Design review of an antibody Fv against a bacterial DUF4325 domain-containing protein

Target sequence: MKFHVTIDVAADTGTRMDAEAGGPGPFIGHIVQRFRPAAFYVALDRRTMFLVIDFQGENEMGEFMAYISSRFDTYPVMTAVSDGAGFAAIAAHIRATVPGAP

Starting Fv: VH: QVQLVQSGGEVKKPGASVKVSCKASGYTFIGSKTSWVRQAPGQGLEWMGWINPNSGITNYEQKFQGRVTMTTDTSTGTAYMELRSLTSDDTAVYYCARSYYGAVVSIGEVQTTVWGQGTTVTVSS VL: DIQLTQSPDSLAVSLGERATINCKSSQSLPYDEDEPPQLAWYQQKPGQPPKLLIYWASFRASGVPDRFSGSGSGTDFTLTISSLQAEDVAVYYCQQTGKNPITFGGGTKVDIK

Predicted starting complex, target first:
């Protein structure tokens, strides 16, 4: 299941990371290697990361949330998402199983 | 496309100071550090320090502690490096560099590092 | 401080052959986590600033040809050019950004044999 993920880093956490030589680099590197996001963006005007992650199950999603809370001292905002083909399949299923659906 | 444009080369006498500028063209990243690196003729790369333009936090290599000052002007997107009490050993090309995070696409585009063109500082009597 | 020792100091390789450059750190990069090592490789041609080739030990920077690859962990890191081209004649530097002060290796000059 794919999620759009927003991670807002508080100012004090970001300042502590900036004092380290690599800044957030080690943590971004772990996210990229371990969770293999389909998309990764960094806001230009604030300490915010935007990701798209296809979690393979509840355990992987729980691991991700624990990592973000421990390293970035925040909870990610997560929204279930689909692409156009995935949405078409969901819509077809709804029409087949939900009475009165368009 | 981000470019770093540095001030022109300078010739200085021993004991003088030099101030090199580094202006980012294009969008300025909050949280990106500006690093300063020098290279003496025929020598390798030597890190001098970095500055975070938003917090003003600096980290200087111990060799330069007390003789270097790094500052930023966030209104212009310009970083400065001032080196004082120059000797002939300070003759080098001075570079600024910035790392940027974020890509539109694949994992391989998560980080970019941009370097200025270099500023030659010659210290001679 | 973390010292980086590159080997060899210079290397001559025939066109189309493999070039291998080593970088050893005095301390592990990283030490306590499964995070990627904060180690980069740069290419520098005469009269030019350094150009980033590899970051996080093994990630190829945008626009860098597939013949460049990075590997390694802990203290031992390698840059490999699988098939040397004429335009690859340069000096190569490793850099660590895991701990302050940030440090560079001494450089490896690559020439065509």

The site spans a helical stretch around D18 and A19, the E20 to G23 loop, the P24 to Q33 helix with Y67 nearby, and a strand and loop running from F40 past D45. At the start, the heavy chain reaches D18 through A21, one side of the helix, and the strand and its loop. The light chain covers much of the helix and touches A21, G22 and Y67.

Binder residues carry H: or L: for heavy or light chain, target residues have no prefix, and numbering is sequential along each chain. All structures and binding effects here are computed predictions, not measurements. Each mutant is built on and compared with the incumbent, the best design so far.

The first entry is L:E35L; relative to the starting design, predicted binding deteriorates. This CDR-L1 glutamate packs against P26 and F27 and hydrogen bonds to Y67. Leucine keeps the packing but cannot make the bond, and a new salt bridge from L:D34 to R71 does not rescue the mutant. A polar side chain probably suits this spot better.

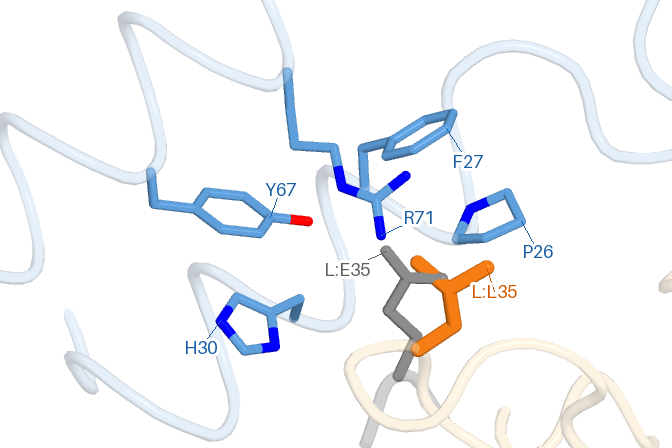
L:E35L beside P26, F27 and Y67, with the old side chain gray, the new one orange and target residues blue. Throughout, dashed lines are the polar contacts of just the one model drawn; the discussion ignores those that don't recur across predictions.

Mutant L:P36N shows enhanced binding in the model. Proline rests against G29 and Q33. Asparagine packs on P26 and G29, hydrogen bonds to Q33 and forms a backbone bond with P26, plausibly because it has the backbone NH that proline lacks. L:D34 also settles onto Y67, while L:E35 loses its bond there, so that particular bond is evidently dispensable. L:P36N is carried forward.

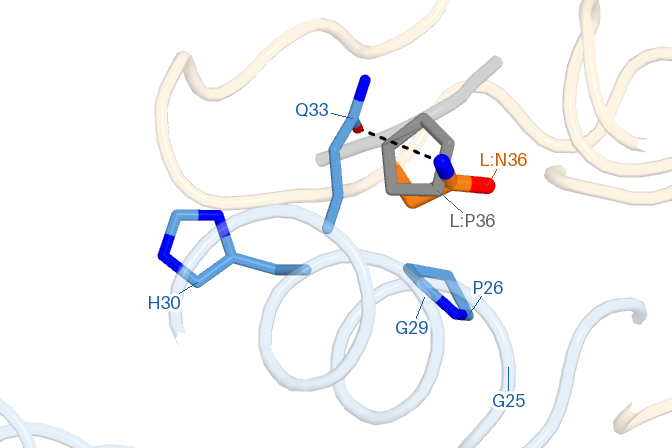
L:P36N with P26, G29 and Q33.

According to the structural model, L:W56Q sharply decreases binding. The CDR-L2 tryptophan lies across I28, G29 and V32, where the lack of a side chain on G29 leaves room for a broad ring. Glutamine trades that packing for a hydrogen bond to the G25 backbone, and L:Q38 loses its own bond to G25. This face of the helix appears to need nonpolar cover.

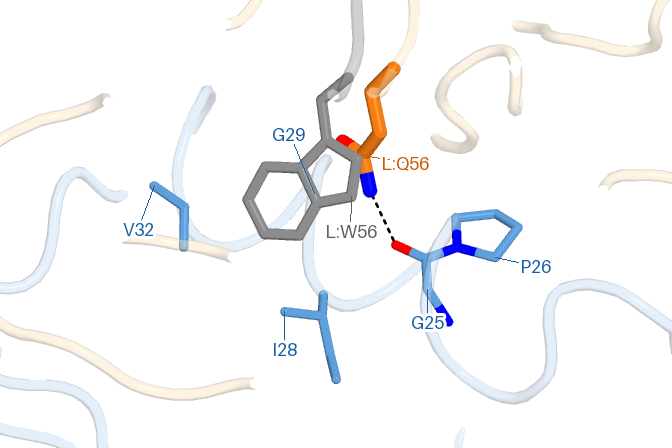
L:W56Q with G25, I28, G29 and V32.

Next comes H:A103N, which makes little difference to predicted binding. The CDR-H3 alanine packs on F40 and pairs with its backbone, whereas asparagine packs on Y41. The exchange looks roughly even, and the incumbent stays.

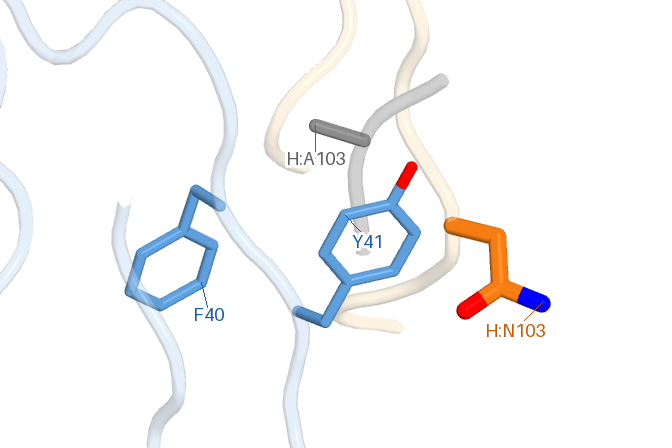
H:A103N with F40 and Y41.

For H:V110Y, computed binding remains about level with the incumbent. Valine, also in CDR-H3, touches V32 and F40. The larger tyrosine lies against I28 instead, and L:N36 loses its bond to Q33. One nonpolar contact seems to substitute for another, and the mutation is not kept.

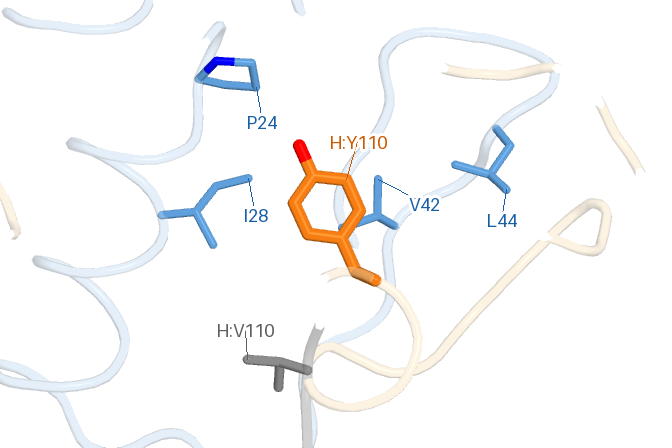
H:V110Y with P24, I28, V42 and L44, the old binder superimposed on the new pose.

Mutant L:T97S has stronger predicted binding. Both residues bond to G22 through the backbone, so the direct contact does not explain the gain. Farther along CDR-L3, L:N100 now packs against E20 and hydrogen bonds to it, suggesting that removing the methyl group lets the loop sit better. This becomes the incumbent.

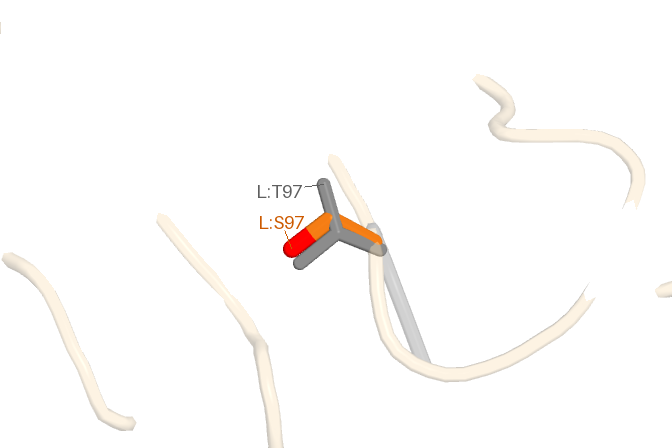
L:T97S, with no target residue close enough to be drawn.

The model has L:G98F greatly reducing binding. Glycine makes a backbone bond with G22, which disappears when phenylalanine packs against P26. The close approach of CDR-L3 to this glycine-rich target loop probably depends on the small size or backbone freedom of L:G98.

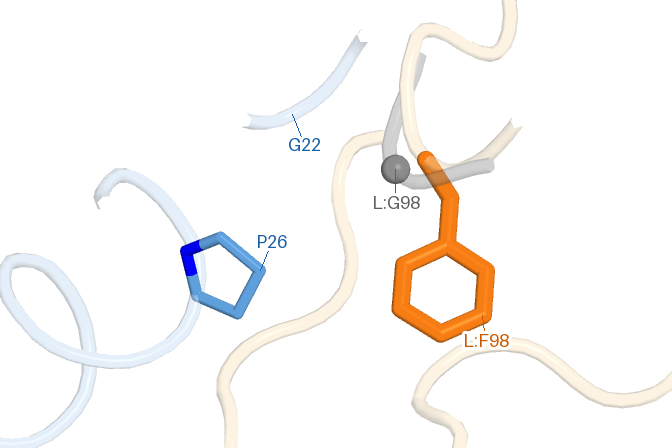
L:G98F with G22 and P26.

Consider H:F29V, L:D34M, L:K99R and L:N100R together. They badly hurt predicted binding, and the model cannot place the Fv with confidence. In the incumbent, H:F29 packs on V42 and L44, L:D34 engages H30, Y67 and R71, L:K99 leans on E20, and L:N100 bonds to A19, E20 and A21. Several parts of the interface change at once, so no single mutation can be blamed.

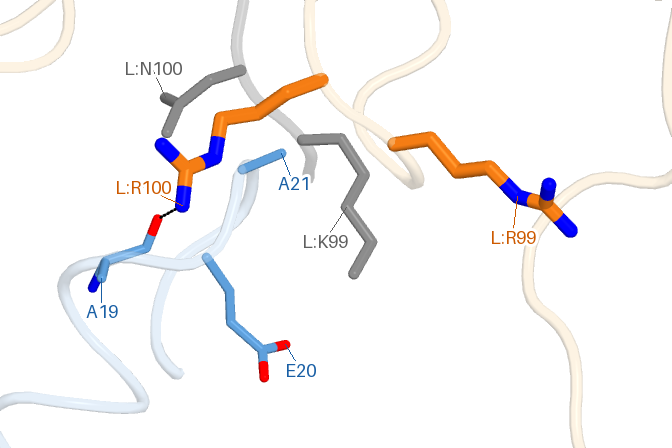
L:N100R and L:K99R with A19, E20 and A21.

The next entry combines H:N52D, H:S99N, H:A103N and H:V110Y; predicted binding improves. H:Y110 now keeps the valine's packing on V32 and F40 and adds a hydrogen bond to the P37 backbone, a reach valine lacks. H:N103 packs on Y41, where alanine only grazed F40. In CDR-H1, H:T28 gains V42, and H:F29 gains D45 and R46.

The other changes are harder to read. Position H:99 has no stable target contact before or after, and H:D52 puts a negative charge near D18, which would ordinarily be unfavorable. H:A103N and H:V110Y were each neutral alone on an earlier incumbent, so the credit belongs to the set, and all four are carried forward.

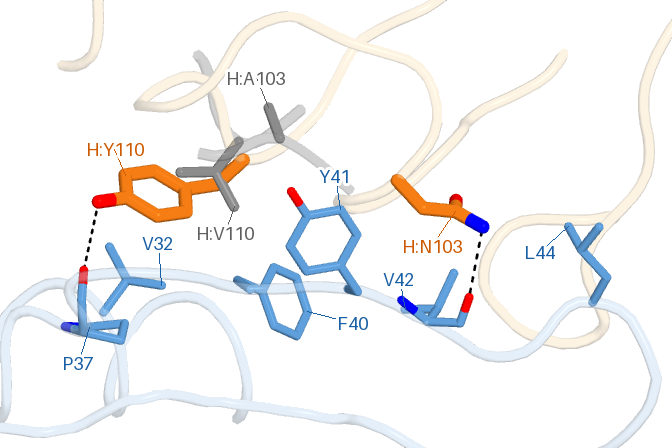
H:V110Y and H:A103N with V32, P37, F40 and Y41.

Mutant H:D52L shows diminished binding in the model. Leucine removes the like-charge pairing in CDR-H2 and packs on D18, yet H:T28 loses V42 and H:F29 loses D45 and R46. Position H:52 may matter more for how the neighboring CDR-H1 sits than for its own contact.

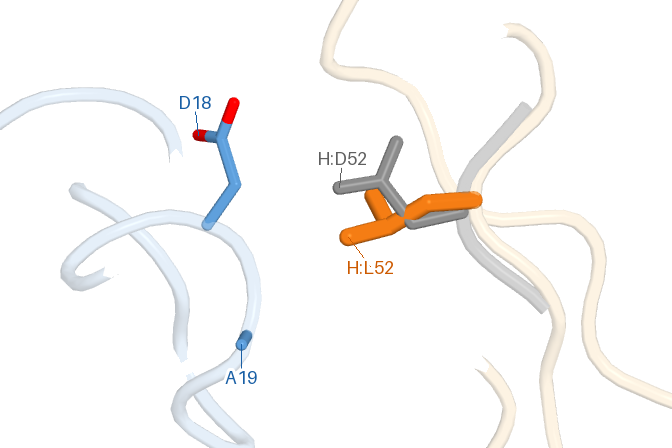
H:D52L with D18 and A19.

According to the model, H:D52Y, H:Y101S, L:E35D and L:I102L together weaken binding severely. H:Y52 packs and hydrogen bonds with D18, L:D35 keeps the glutamate's salt bridge to R71 and adds a bond to Y67, and L:L102 still touches A21. However, H:S101 gives up the tyrosine's packing on G25 and I28, the pose shifts, and CDR-H1 loses contact with V42, D45 and R46. Losing that ring is a plausible cause, though it is not tested alone.

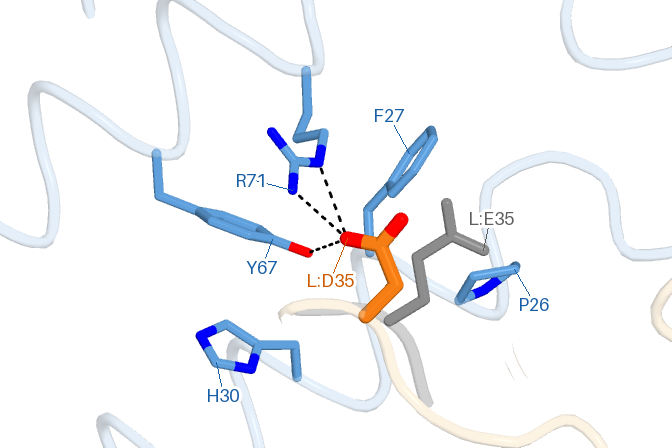
L:E35D with P26, F27, Y67 and R71.

Turning to L:F59T, expected binding suffers heavily. The CDR-L2 phenylalanine covers V32 and Q33, while the shorter threonine only brushes Q33. The CDR-L3 bonds from L:G98 to G22 and from L:N100 to A21 also disappear, so the ring may help hold the whole light chain in position.

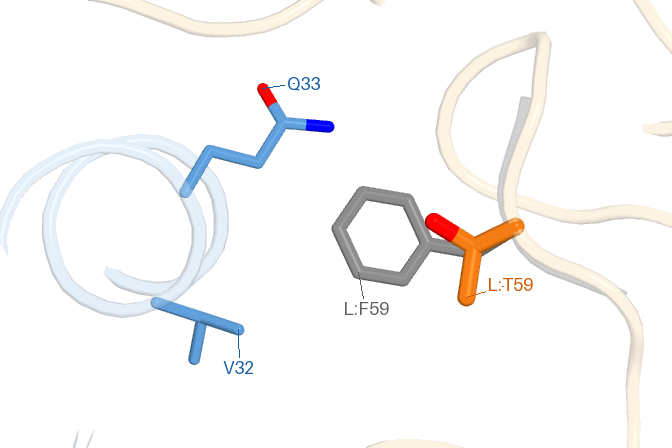
L:F59T with V32 and Q33.

With L:D34Y, predicted binding falls far below the incumbent. Aspartate forms a salt bridge with R71, and its backbone bonds to H30 and Y67. Tyrosine packs against all of these and keeps the Y67 bond, but it has no charge to offer R71, and the neighboring L:E35 loses its salt bridge as well. Added packing seems a poor substitute for charge pairing here.

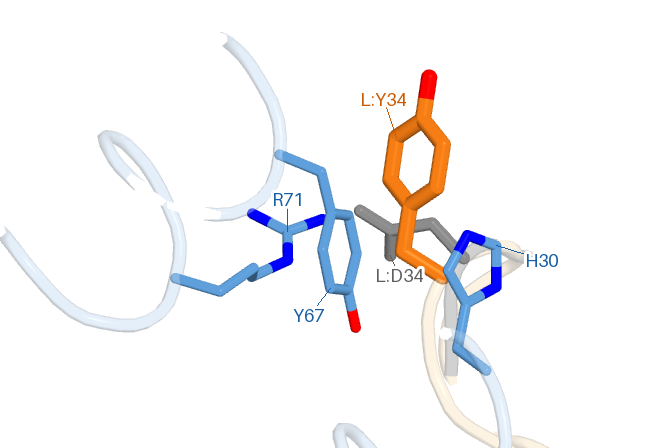
L:D34Y with H30, Y67 and R71.

The mutant carrying H:D52T, H:I57Y, H:Y110S and L:S97I has much weaker computed binding. H:S110 loses the tyrosine's hold on V32, P37 and F40, and H:T52 makes no lasting contact. Position H:57 goes from grazing T15 to grazing A19, L:I97 keeps the backbone bond to G22, and CDR-H1 rearranges. The loss at H:110 is the most visible, but the effects cannot be separated.

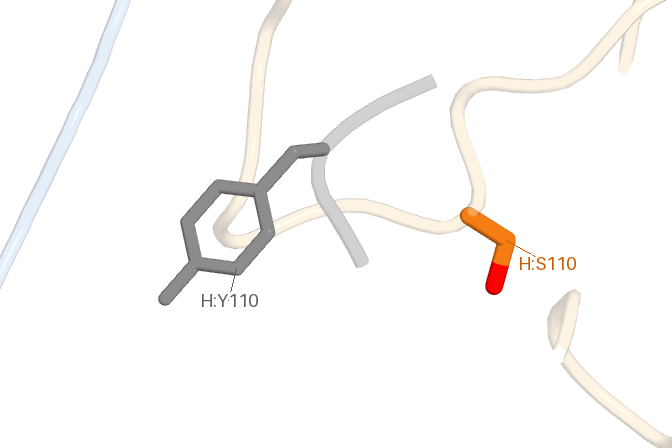
H:Y110S, with the old binder superimposed on the new pose and no target residue near enough to be drawn.

In the structural model, H:S55T leaves binding essentially unaffected. The added methyl group in CDR-H2 turns a glancing contact with T15 into packing, and H:K33 gains a salt bridge to D18. Neither brings a clear benefit, so serine stays.

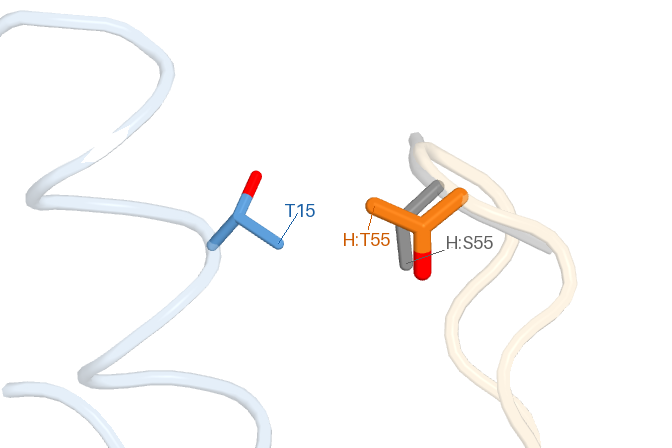
H:S55T with T15.

Now take H:N103A, L:N36P, L:S97T and L:N100T, which together do great harm to predicted binding. The first three restore starting residues. H:A103 regains its backbone bond to F40 and L:T97 still bonds to G22, but L:P36 gives up the bonds to P26 and Q33, and L:D34 leaves Y67. L:T100 touches only A21, without the asparagine's bonds to the A19 and A21 backbone. The result fits the earlier gains at L:36 and L:97, although it isolates neither.

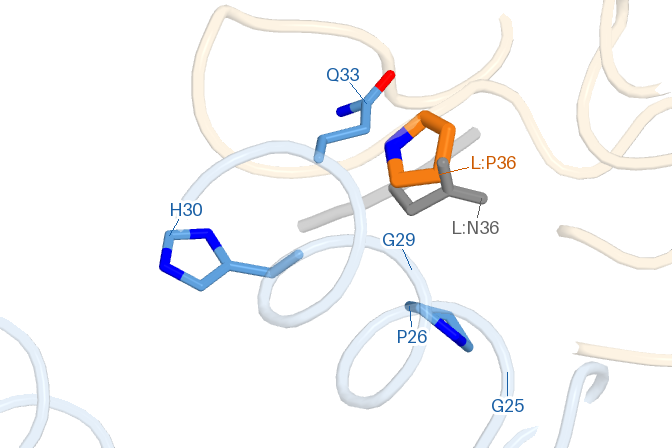
L:N36P with P26, G29 and Q33.

For L:N100L, modeled binding deteriorates steeply. Leucine is close to asparagine in size and still packs on A21, but it loses E20 and the hydrogen bonds to the A19 and A21 backbone. CDR-H1 contacts with V42, D45 and R46 also go. The exposed backbone of this target segment probably needs a polar partner with the reach of an amide.

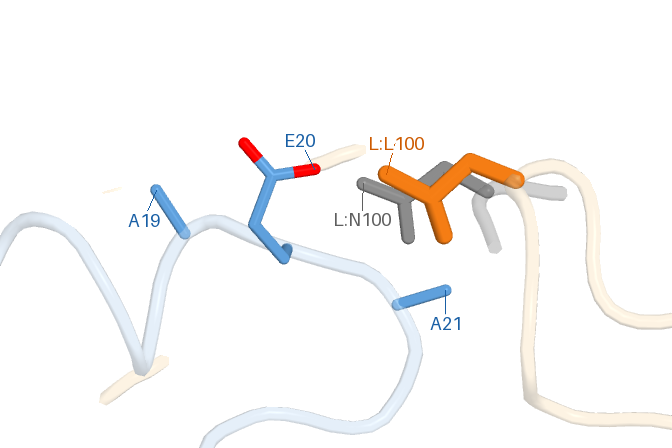
L:N100L with A19, E20 and A21.

Mutant H:F29L roughly preserves predicted binding. Phenylalanine lies against D45, R46 and R47, and leucine keeps the arginine contacts while losing D45. An aromatic ring appears unnecessary here, but with no gain the incumbent stands.

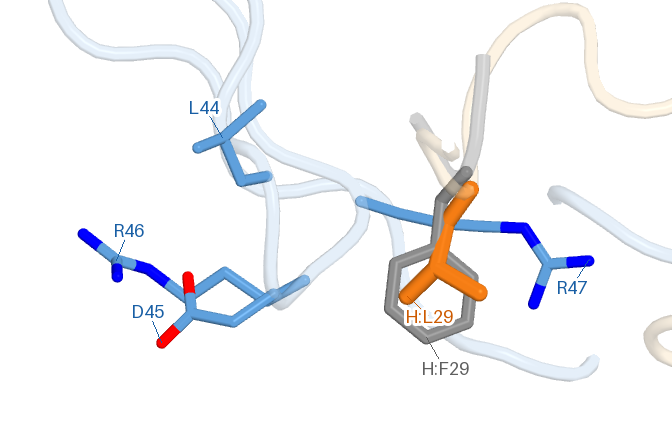
H:F29L with D45, R46 and R47.

The best design overall carries H:N52D, H:S99N, H:A103N, H:V110Y, L:P36N and L:T97S. It is predicted to bind far better than the start, and its interface is modeled with confidence.

Final Fv: VH: QVQLVQSGGEVKKPGASVKVSCKASGYTFIGSKTSWVRQAPGQGLEWMGWIDPNSGITNYEQKFQGRVTMTTDTSTGTAYMELRSLTSDDTAVYYCARNYYGNVVSIGEYQTTVWGQGTTVTVSS VL: DIQLTQSPDSLAVSLGERATINCKSSQSLPYDEDENPQLAWYQQKPGQPPKLLIYWASFRASGVPDRFSGSGSGTDFTLTISSLQAEDVAVYYCQQSGKNPITFGGGTKVDIK

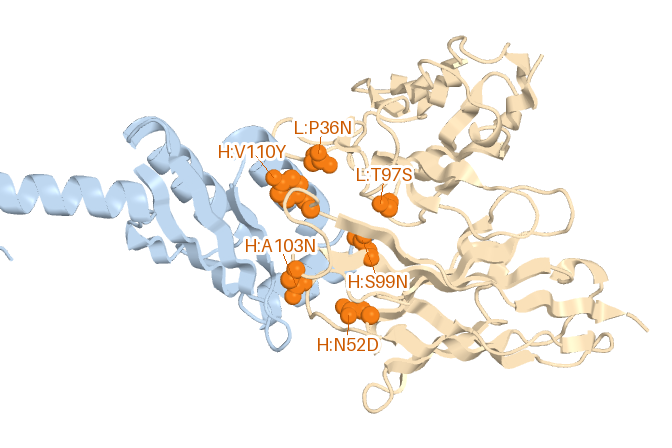
The final complex, with the target pale blue, the binder pale orange and side chains that differ from the start as orange spheres.

For this target, the predictions favor large aromatic side chains over the helix face from I28 to Q33, most clearly L:W56 and L:F59. H:Y101 and H:Y110 extend that cover to G25 and F40, though the evidence for keeping them comes from combined mutants. In CDR-L1, they favor acidic L:D34 and L:E35 facing R71, and asparagine at L:36 bonding to P26 and Q33. Along A19 to G22, they favor close backbone bonding, with serine at L:97, glycine at L:98 and asparagine at L:100. H:K33 also bonds to this stretch, but is never varied.

There is some latitude at H:29, H:55 and H:103. H:D52 is best kept with the mutations that accompanied it, despite its proximity to D18. The predictions argue against shrinking the CDR-L2 rings, adding bulk at L:98, or trading the polar side chains at L:34, L:35 and L:100 for nonpolar or aromatic packing.